Target, a putative transcriptional regulator from Salmonella enterica: MSEGFRNELEALAAPSREHRRLEAGVMKALLVQLCDGHYLSVAVMEILLGRKAQSIRQNYLKPMVDSKQLKLAFPNKPNSPKQGYTLS

Starting binder, a nanobody (VHH): QVQLQESGGGLVQAGGSLRLSCAAAGRILSGYLLGWFRQAPGKEREFVGTMSWAKGTTYYADSVKGRFIISRDNAKNTVYLQMNSLKPEDTAVYYCAAIDPFAEGGSIQYYWGQGTQVTVSS

Computed backbone of the complex, before any changes:
């Protein structure tokens, strides 16, 4: 792939990368708001956010639990079907 | 449908403080977030922090947590960013945004201000 063509593709993709970066911050802010004072399941989050549960887990919930922004209702059963998330 | 006007940017020494203001005009619905983003030279715009309009719940990027504080004055329909312990890496154009996270089509809708320059000298 030529450098000129690569540069052209990167310029076309730059707004999408910026939107994903900004969206990640906003999505985390939404999760903090939604989990403030409540335990919420990923099933409820899927409905409220309009995103697939696996995407929410992978992109937001796991990193946020790992960094202690969120905590689990059942930390010893991470795959519990009753699992919920709240603010740490 | 929401118009935003930032003010308060300027030049400040490292370790100093600065307060940015964002005056909002138009409809701000209860589901919106109000927040701050910044763009340093040669970088993509990045999330700084938000406050939910309904509950006032805040969320901050790790790089500013503990140093920056978002607040609001409902009587003036104004959101503030108090920036403390400023560092040269905080130098950027700061943008206020109103954010409708549940806009039609499943997208997040942003309403941007025009930006205000903050320069932190060492």

The site is mainly helical. It follows the target from Glu18 to Leu34, continues into a loop at Asp36, and takes in Leu48, Leu49, Arg51 and Gln69. The nanobody meets it with framework residues and its three variable loops, CDR1 to CDR3. Numbering is sequential along each chain, with no antibody scheme applied. All structures and binding outcomes here are computer predictions, not measurements.

## Mutant 1

Q: Which way is Leu33Met + Gly106Glu predicted to shift affinity?

A: Sharply downward. In the starting binder, Leu33 of CDR1 rests against target Leu30, and Gly106 of CDR3 grazes target Arg51. The mutant has no reliable pose, so a glutamate near that arginine is no guarantee of a salt bridge. Either replacement could be responsible.

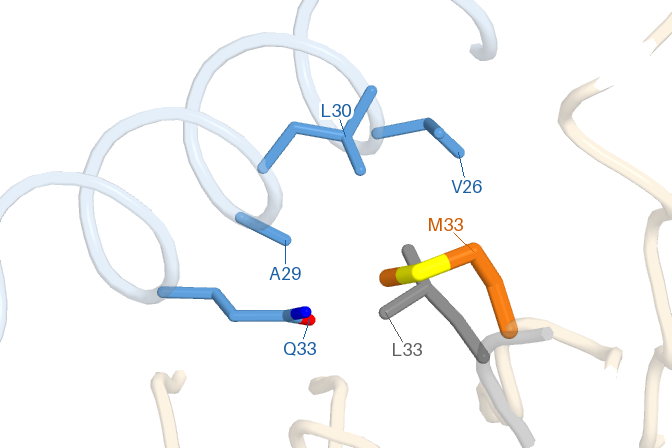
Leu33Met overlaid on the earlier pose near target Val26, Ala29, Leu30 and Gln33, with the old side chain gray, the new one orange and target residues blue. Only one of the repeated predictions is pictured each time, with dashes for its possible hydrogen bonds; the description keeps to bonds found in a majority of the models.

## Mutant 2

Q: Is Pro101Gly likely to hurt the interaction?

A: Yes, it is predicted to hurt badly. The binder's Pro101, in CDR3, touches target Leu30. Glycine removes the ring and frees the backbone, which may explain why no convincing complex emerges. The starting design remains the current lead.

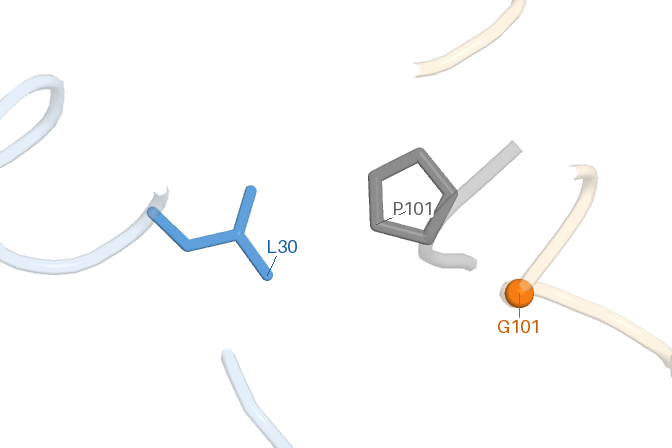
Pro101Gly superimposed on the earlier pose beside target Leu30.

## Mutant 3

Q: Is the Ser52Asn mutant predicted to bind more weakly than the current lead, or more strongly?

A: Probably neither; the predictions are roughly equal. In CDR2, asparagine keeps serine's contact with target Gln33 and adds a hydrogen bond to it. The binder's Gly106 backbone also gains a hydrogen bond to target Arg51, but its Thr57 loses one to target Asp36. The changes may cancel, and Ser52 stays.

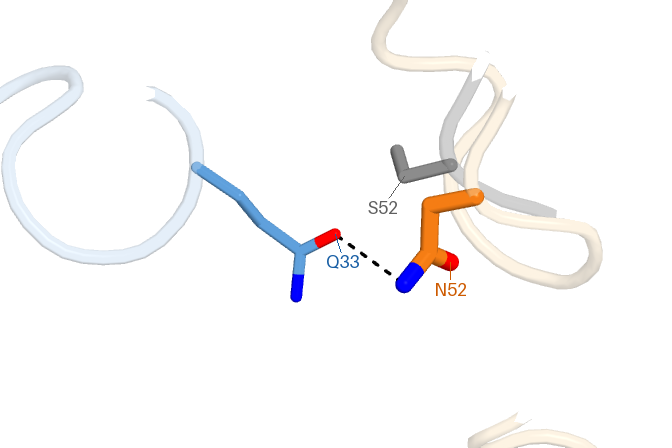
Ser52Asn beside target Gln33.

## Mutant 4

Q: With Ile108Tyr, would the binder be expected to hold the target more firmly?

A: No, far less firmly, the model suggests. Ile108 in CDR3 lies against target Glu23 and Val26. A long aromatic side chain may not fit where the compact isoleucine sits, and the mutant cannot be placed with confidence.

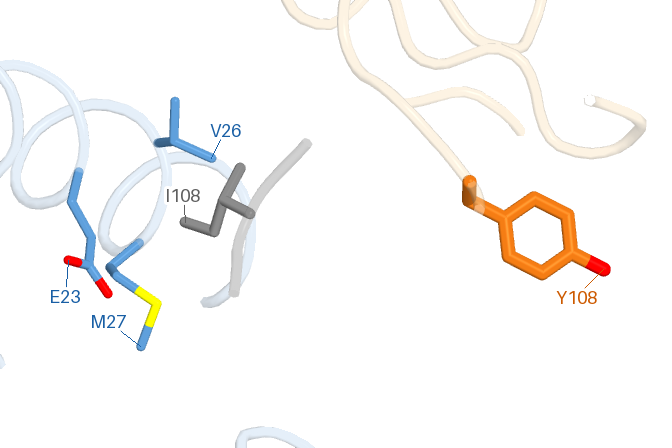
Ile108Tyr overlaid on the earlier pose near target Glu23, Val26 and Met27.

## Mutant 5

Q: Is the target expected to be bound less tightly after Gly31Asn + Leu34Met?

A: No, it is predicted to be bound more tightly. Neither CDR1 position touches the target consistently, before or after. New contacts appear elsewhere: binder Glu44 with target Glu18, binder Thr50 with target Ala29, and closer packing of binder Thr57 against target Asp36. The effect may be indirect, through loop shape, and cannot be assigned to one replacement. Both enter the current lead.

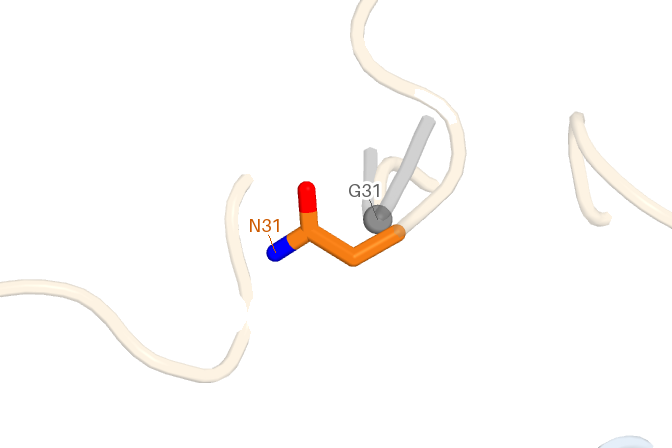
Gly31Asn, with no target residue near enough to draw.

## Mutant 6

Q: Does modelled binding improve with Leu29Pro?

A: No, predicted binding is about the same. Neither leucine nor proline makes a lasting target contact from this CDR1 position, and the loop apparently tolerates the stiffer backbone. The current lead keeps Leu29.

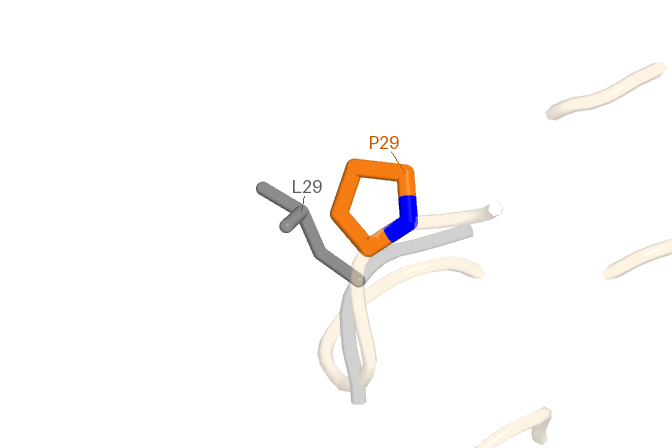
Leu29Pro, with no target residue within drawing range.

## Mutant 7

Q: In which direction should Tyr59Asp move predicted affinity?

A: Steeply downward. The binder's Tyr59, in CDR2, spreads across target Lys28, Ala29, Val32 and Gln69. Aspartate might seem a good partner for the lysine, but it probably cannot cover the nonpolar alanine and valine as a ring does. No dependable pose results.

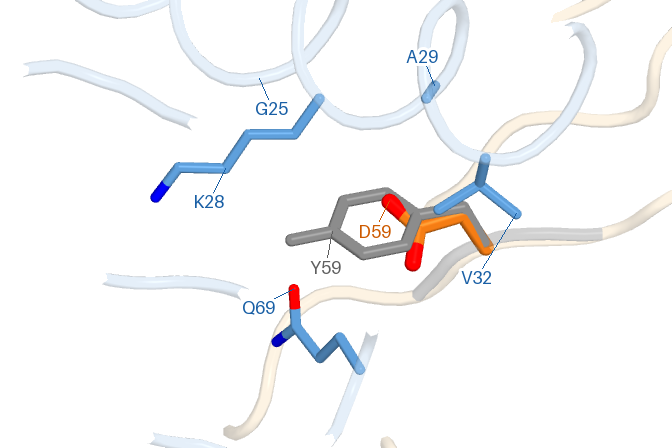
Tyr59Asp overlaid on the earlier pose near target Gly25, Lys28, Ala29, Val32 and Gln69.

## Mutant 8

Q: Is Ile99Thr likely to harm the interaction?

A: Yes, severe harm is expected. Ile99 in CDR3 presses against target Val26. Threonine is also branched, but it is shorter and offers a hydroxyl to a nonpolar partner. That mismatch may be why the model finds no clear binding arrangement.

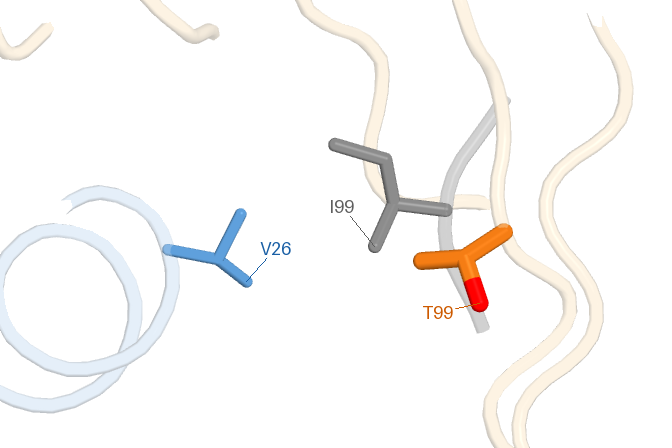
Ile99Thr superimposed on the earlier pose beside target Val26.

## Mutant 9

Q: Is Tyr59Trp + Ile99Leu predicted to bind more weakly than the current lead, or more strongly?

A: Much more weakly, most likely. The binder keeps an aromatic ring for the target's Lys28, Ala29, Val32 and Gln69, and an aliphatic side chain for its Val26, yet the pose becomes uncertain. Shape may matter as much as chemical class at one or both positions.

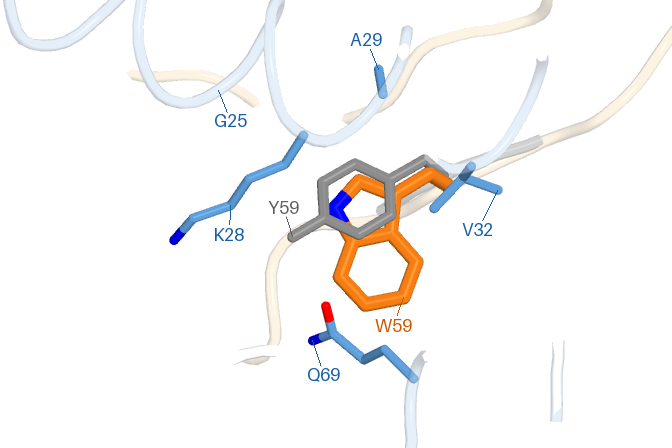
Tyr59Trp overlaid on the earlier pose near target Gly25, Lys28, Ala29, Val32 and Gln69.

## Mutant 10

Q: Would Ser52Gln be expected to give the binder a firmer hold?

A: No, a looser one is predicted. Glutamine still touches target Gln33, but binder Thr57 loses contact with target Val32 and Gln33, and binder Phe102 with target Leu30. Since asparagine was tolerated earlier, the extra length may be nudging neighbours off the helix. Ser52 stays.

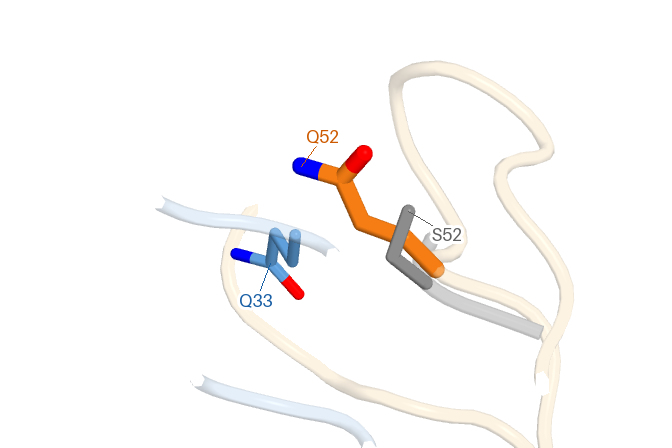
Ser52Gln beside target Gln33.

## Mutant 11

Q: Is the target predicted to be bound less tightly after Pro101Gly is made in the current lead?

A: No, more tightly, according to the model. Where proline leaned on target Leu30, glycine only brushes Leu30 and Leu49. However, binder Leu33 gains contacts with target Ala29 and Leu30, and the binder's Asn31 backbone forms a hydrogen bond to target Gln33. In exchange, binder Glu44 loses its salt bridge to target Arg17, and binder Ser52 and Thr57 ease away from target Gln33 and Val32, respectively.

The same replacement fared very badly in mutant 2, which lacked Asn31 and Met34. Perhaps removing the ring lets CDR1 settle against the helix only once that loop has been altered. Gly101 joins the current lead.

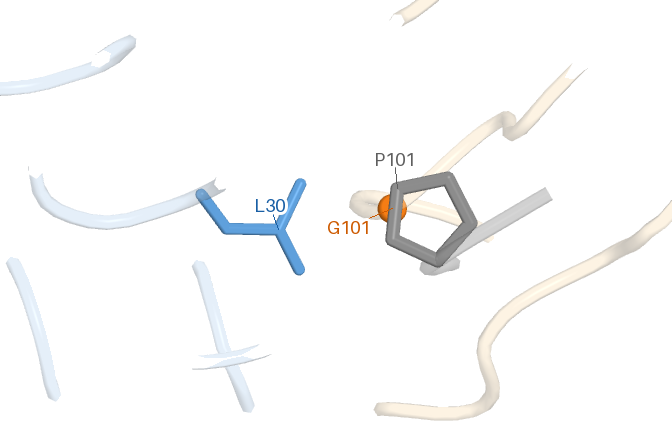
Pro101Gly beside target Leu30.

## Mutant 12

Q: Is the binder expected to bind better with Phe102Asp + Ile108Phe?

A: No, it is predicted to bind far worse. In CDR3, Phe102 nestles among target Gln33, Leu34, Leu48 and Leu49, while Ile108 covers target Val26 and Leu30. In the mutant the pose shifts: Asp102 finds no steady partner, and Phe108 meets target Pro15. Binder Asn31, Leu33 and Phe37 also lose contacts with the helix. A charge among leucines and extra bulk at 108 are both plausible causes.

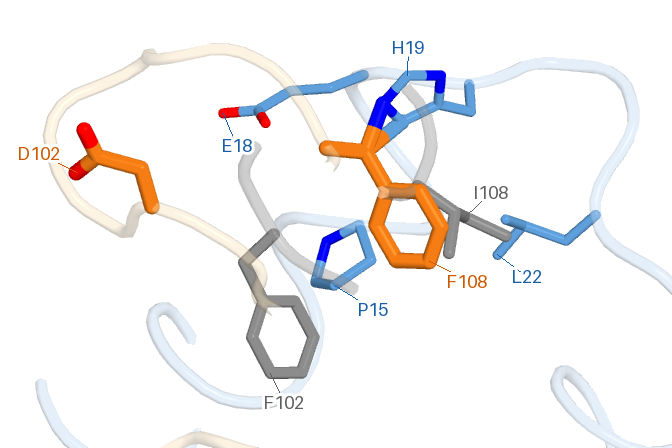
Phe102Asp + Ile108Phe, with the old binder overlaid on the new pose, near target Pro15, Glu18, His19 and Leu22.

## Mutant 13

Q: Which way is Ser52Thr + Thr57His expected to shift affinity?

A: Far downward. In the current lead, Ser52 only skims target Gln33, while Thr57 sits against target Asp36 and hydrogen bonds to it. Histidine could disturb that pairing, or the added methyl at 52 could crowd CDR2. With no trustworthy pose, the cause stays open.

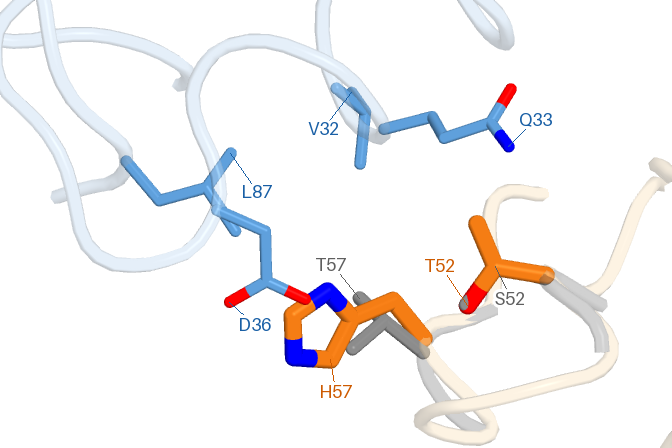
Ser52Thr + Thr57His overlaid on the earlier pose near target Val32, Gln33, Asp36 and Leu87.

## Mutant 14

Q: Is Gly101Tyr likely to hurt the interaction?

A: Yes, the predicted damage is large. The binder's Gly101 makes only glancing contact with target Leu30 and Leu49, but that need not mean there is a cavity to fill. Tyrosine yields no settled pose, perhaps because it crowds CDR1 or restricts the CDR3 backbone.

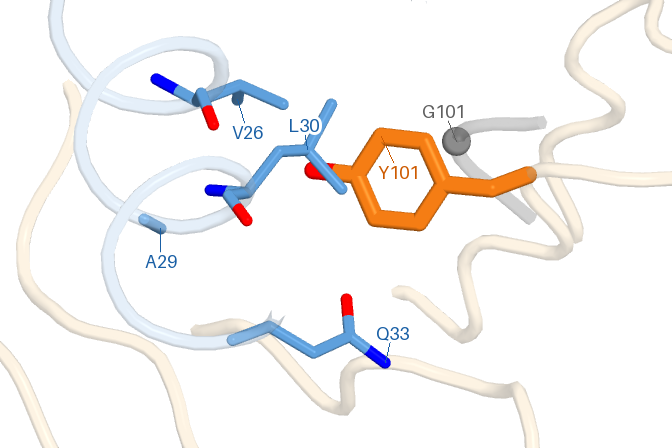
Gly101Tyr superimposed on the earlier pose near target Val26, Ala29, Leu30 and Gln33.

## Mutant 15

Q: Is Leu33Met + Thr57Tyr predicted to bind more weakly than the current lead, or more strongly?

A: Far more weakly, in all likelihood. The binder's Leu33 now fits against target Ala29, Leu30 and Gln33, and its Thr57 hydrogen bonds to target Asp36. Methionine changes the shape of the first contact, and tyrosine holds its hydroxyl much farther out than threonine. Either might account for the lack of a credible pose.

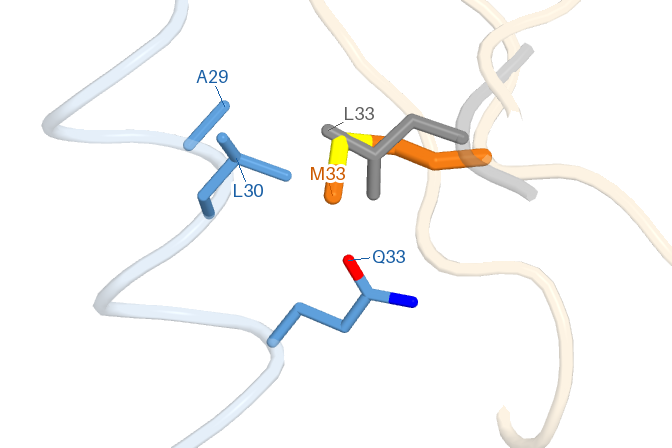
Leu33Met overlaid on the earlier pose near target Ala29, Leu30 and Gln33.

## Mutant 16

Q: With Asn31Gly + Leu33Met, would the binder be expected to grip the target more firmly?

A: No, the predicted grip is much weaker, and the placement is unreliable. Glycine could in principle keep Asn31's backbone hydrogen bond to target Gln33, but it may loosen CDR1 just as methionine alters the fit against target Ala29 and Leu30. Mutants 1 and 15 also carry Met33 and fare badly, though always alongside another replacement.

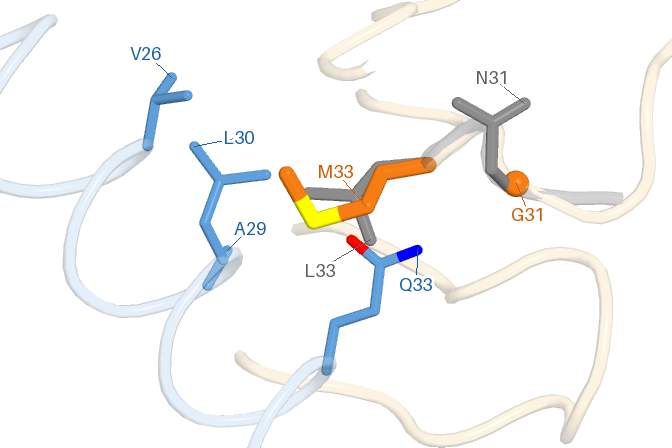
Asn31Gly + Leu33Met overlaid on the earlier pose near target Val26, Ala29, Leu30 and Gln33.

## Mutant 17

Q: Is the target expected to be bound less tightly after Leu33Ala?

A: Yes, much less tightly, by prediction. Here binder position 33 changes alone, and no well-defined complex remains. Alanine is nonpolar but probably too short to take over leucine's contacts with target Ala29, Leu30 and Gln33.

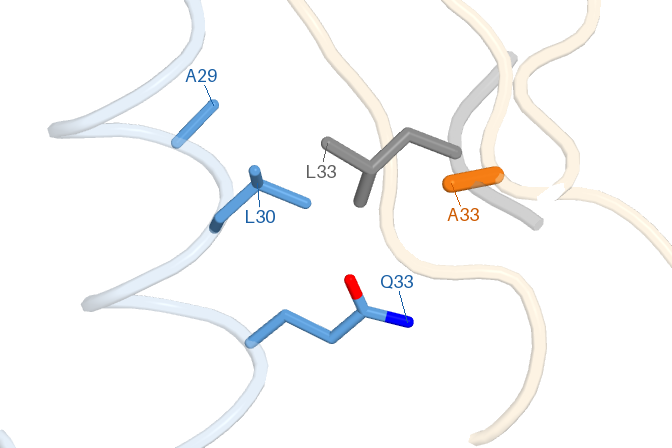
Leu33Ala superimposed on the earlier pose near target Ala29, Leu30 and Gln33.

## Mutant 18

Q: Is the binder predicted to bind better with Tyr59Ala?

A: No, modelled binding is far worse. Alanine removes the binder's ring from target Lys28, Ala29 and Val32, and the model no longer settles on a pose. No charge is introduced, so lost coverage may be enough to explain the aspartate result too.

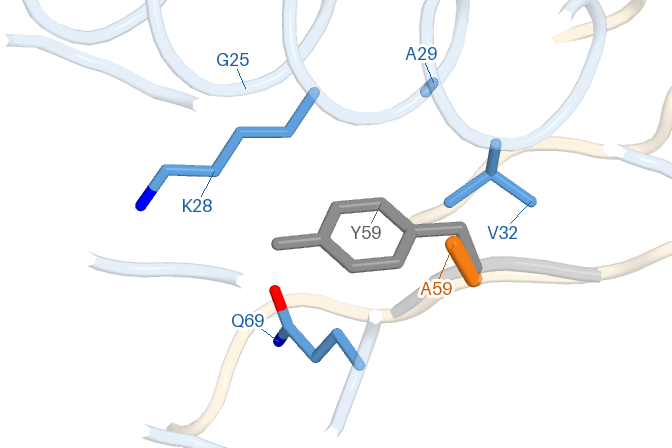
Tyr59Ala overlaid on the earlier pose near target Gly25, Lys28, Ala29, Val32 and Gln69.

## Mutant 19

Q: In which direction should Tyr59Gln + Gly101Met move computed affinity?

A: Strongly downward, the model predicts, with no secure pose. Glutamine lacks the flat face that the binder's Tyr59 presents to target Lys28, Ala29 and Val32. Methionine adds bulk where its Gly101 just reaches target Leu30 and Leu49. Both echo earlier setbacks, but their effects cannot be separated here.

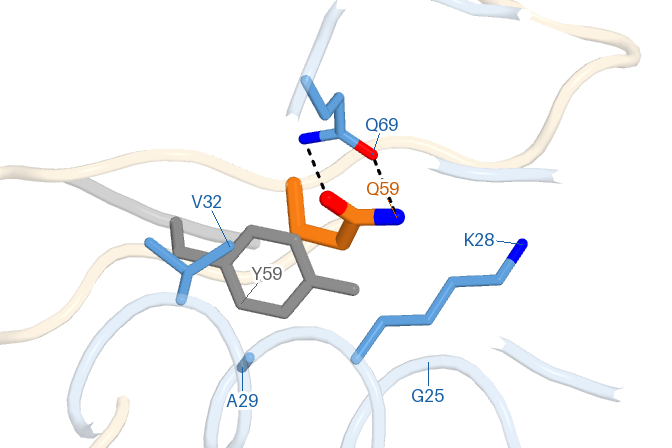
Tyr59Gln near target Gly25, Lys28, Ala29, Val32 and Gln69.

## What the target wants

The best design overall is mutant 11, carrying Gly31Asn + Leu34Met + Pro101Gly. It is predicted to bind far better than the start, with moderate confidence in its interface.

Final sequence: QVQLQESGGGLVQAGGSLRLSCAAAGRILSNYLMGWFRQAPGKEREFVGTMSWAKGTTYYADSVKGRFIISRDNAKNTVYLQMNSLKPEDTAVYYCAAIDGFAEGGSIQYYWGQGTQVTVSS

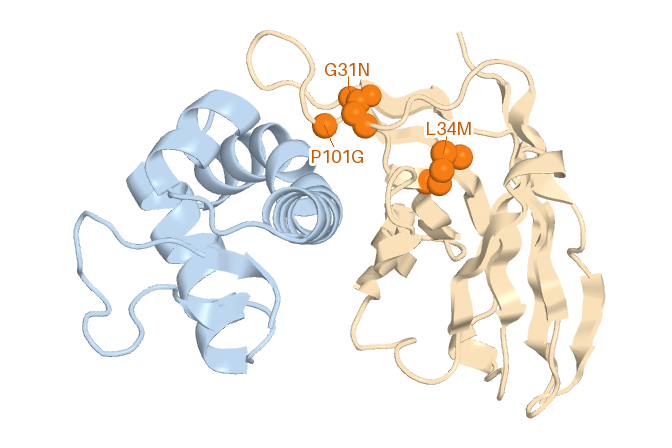
The final complex, with the target pale blue, the binder pale orange and side chains that differ from the start as orange spheres.

The predictions favor close nonpolar coverage of the target's helix. On the binder, that means leucine at 33 for target Ala29 and Leu30, compact isoleucines at 99 and 108 for target Val26, and tyrosine at 59 across target Lys28, Ala29 and Val32. Binder Phe102 suits the target's Leu34, Leu48 and Leu49, though it is never replaced alone. Binder Phe37, Phe47 and Tyr110, all untested, extend the coverage along target Leu22 to Ala29.

Polar contacts complete the modelled interface. Binder Thr57 and Lys55 hydrogen bond to target Asp36, and the backbones of binder Asn31 and Gly106 to target Gln33 and Arg51, respectively. The predictions also favor a short side chain at binder position 52, and glycine at 101 provided Asn31 and Met34 accompany it.

They argue against shrinking the binder's Leu33 or Tyr59, putting polar groups against the target's nonpolar patches, and adding large rings at binder positions 101 or 108. The predicted gains come from replacements with little direct side-chain contact, which seem to help the existing contact residues sit better.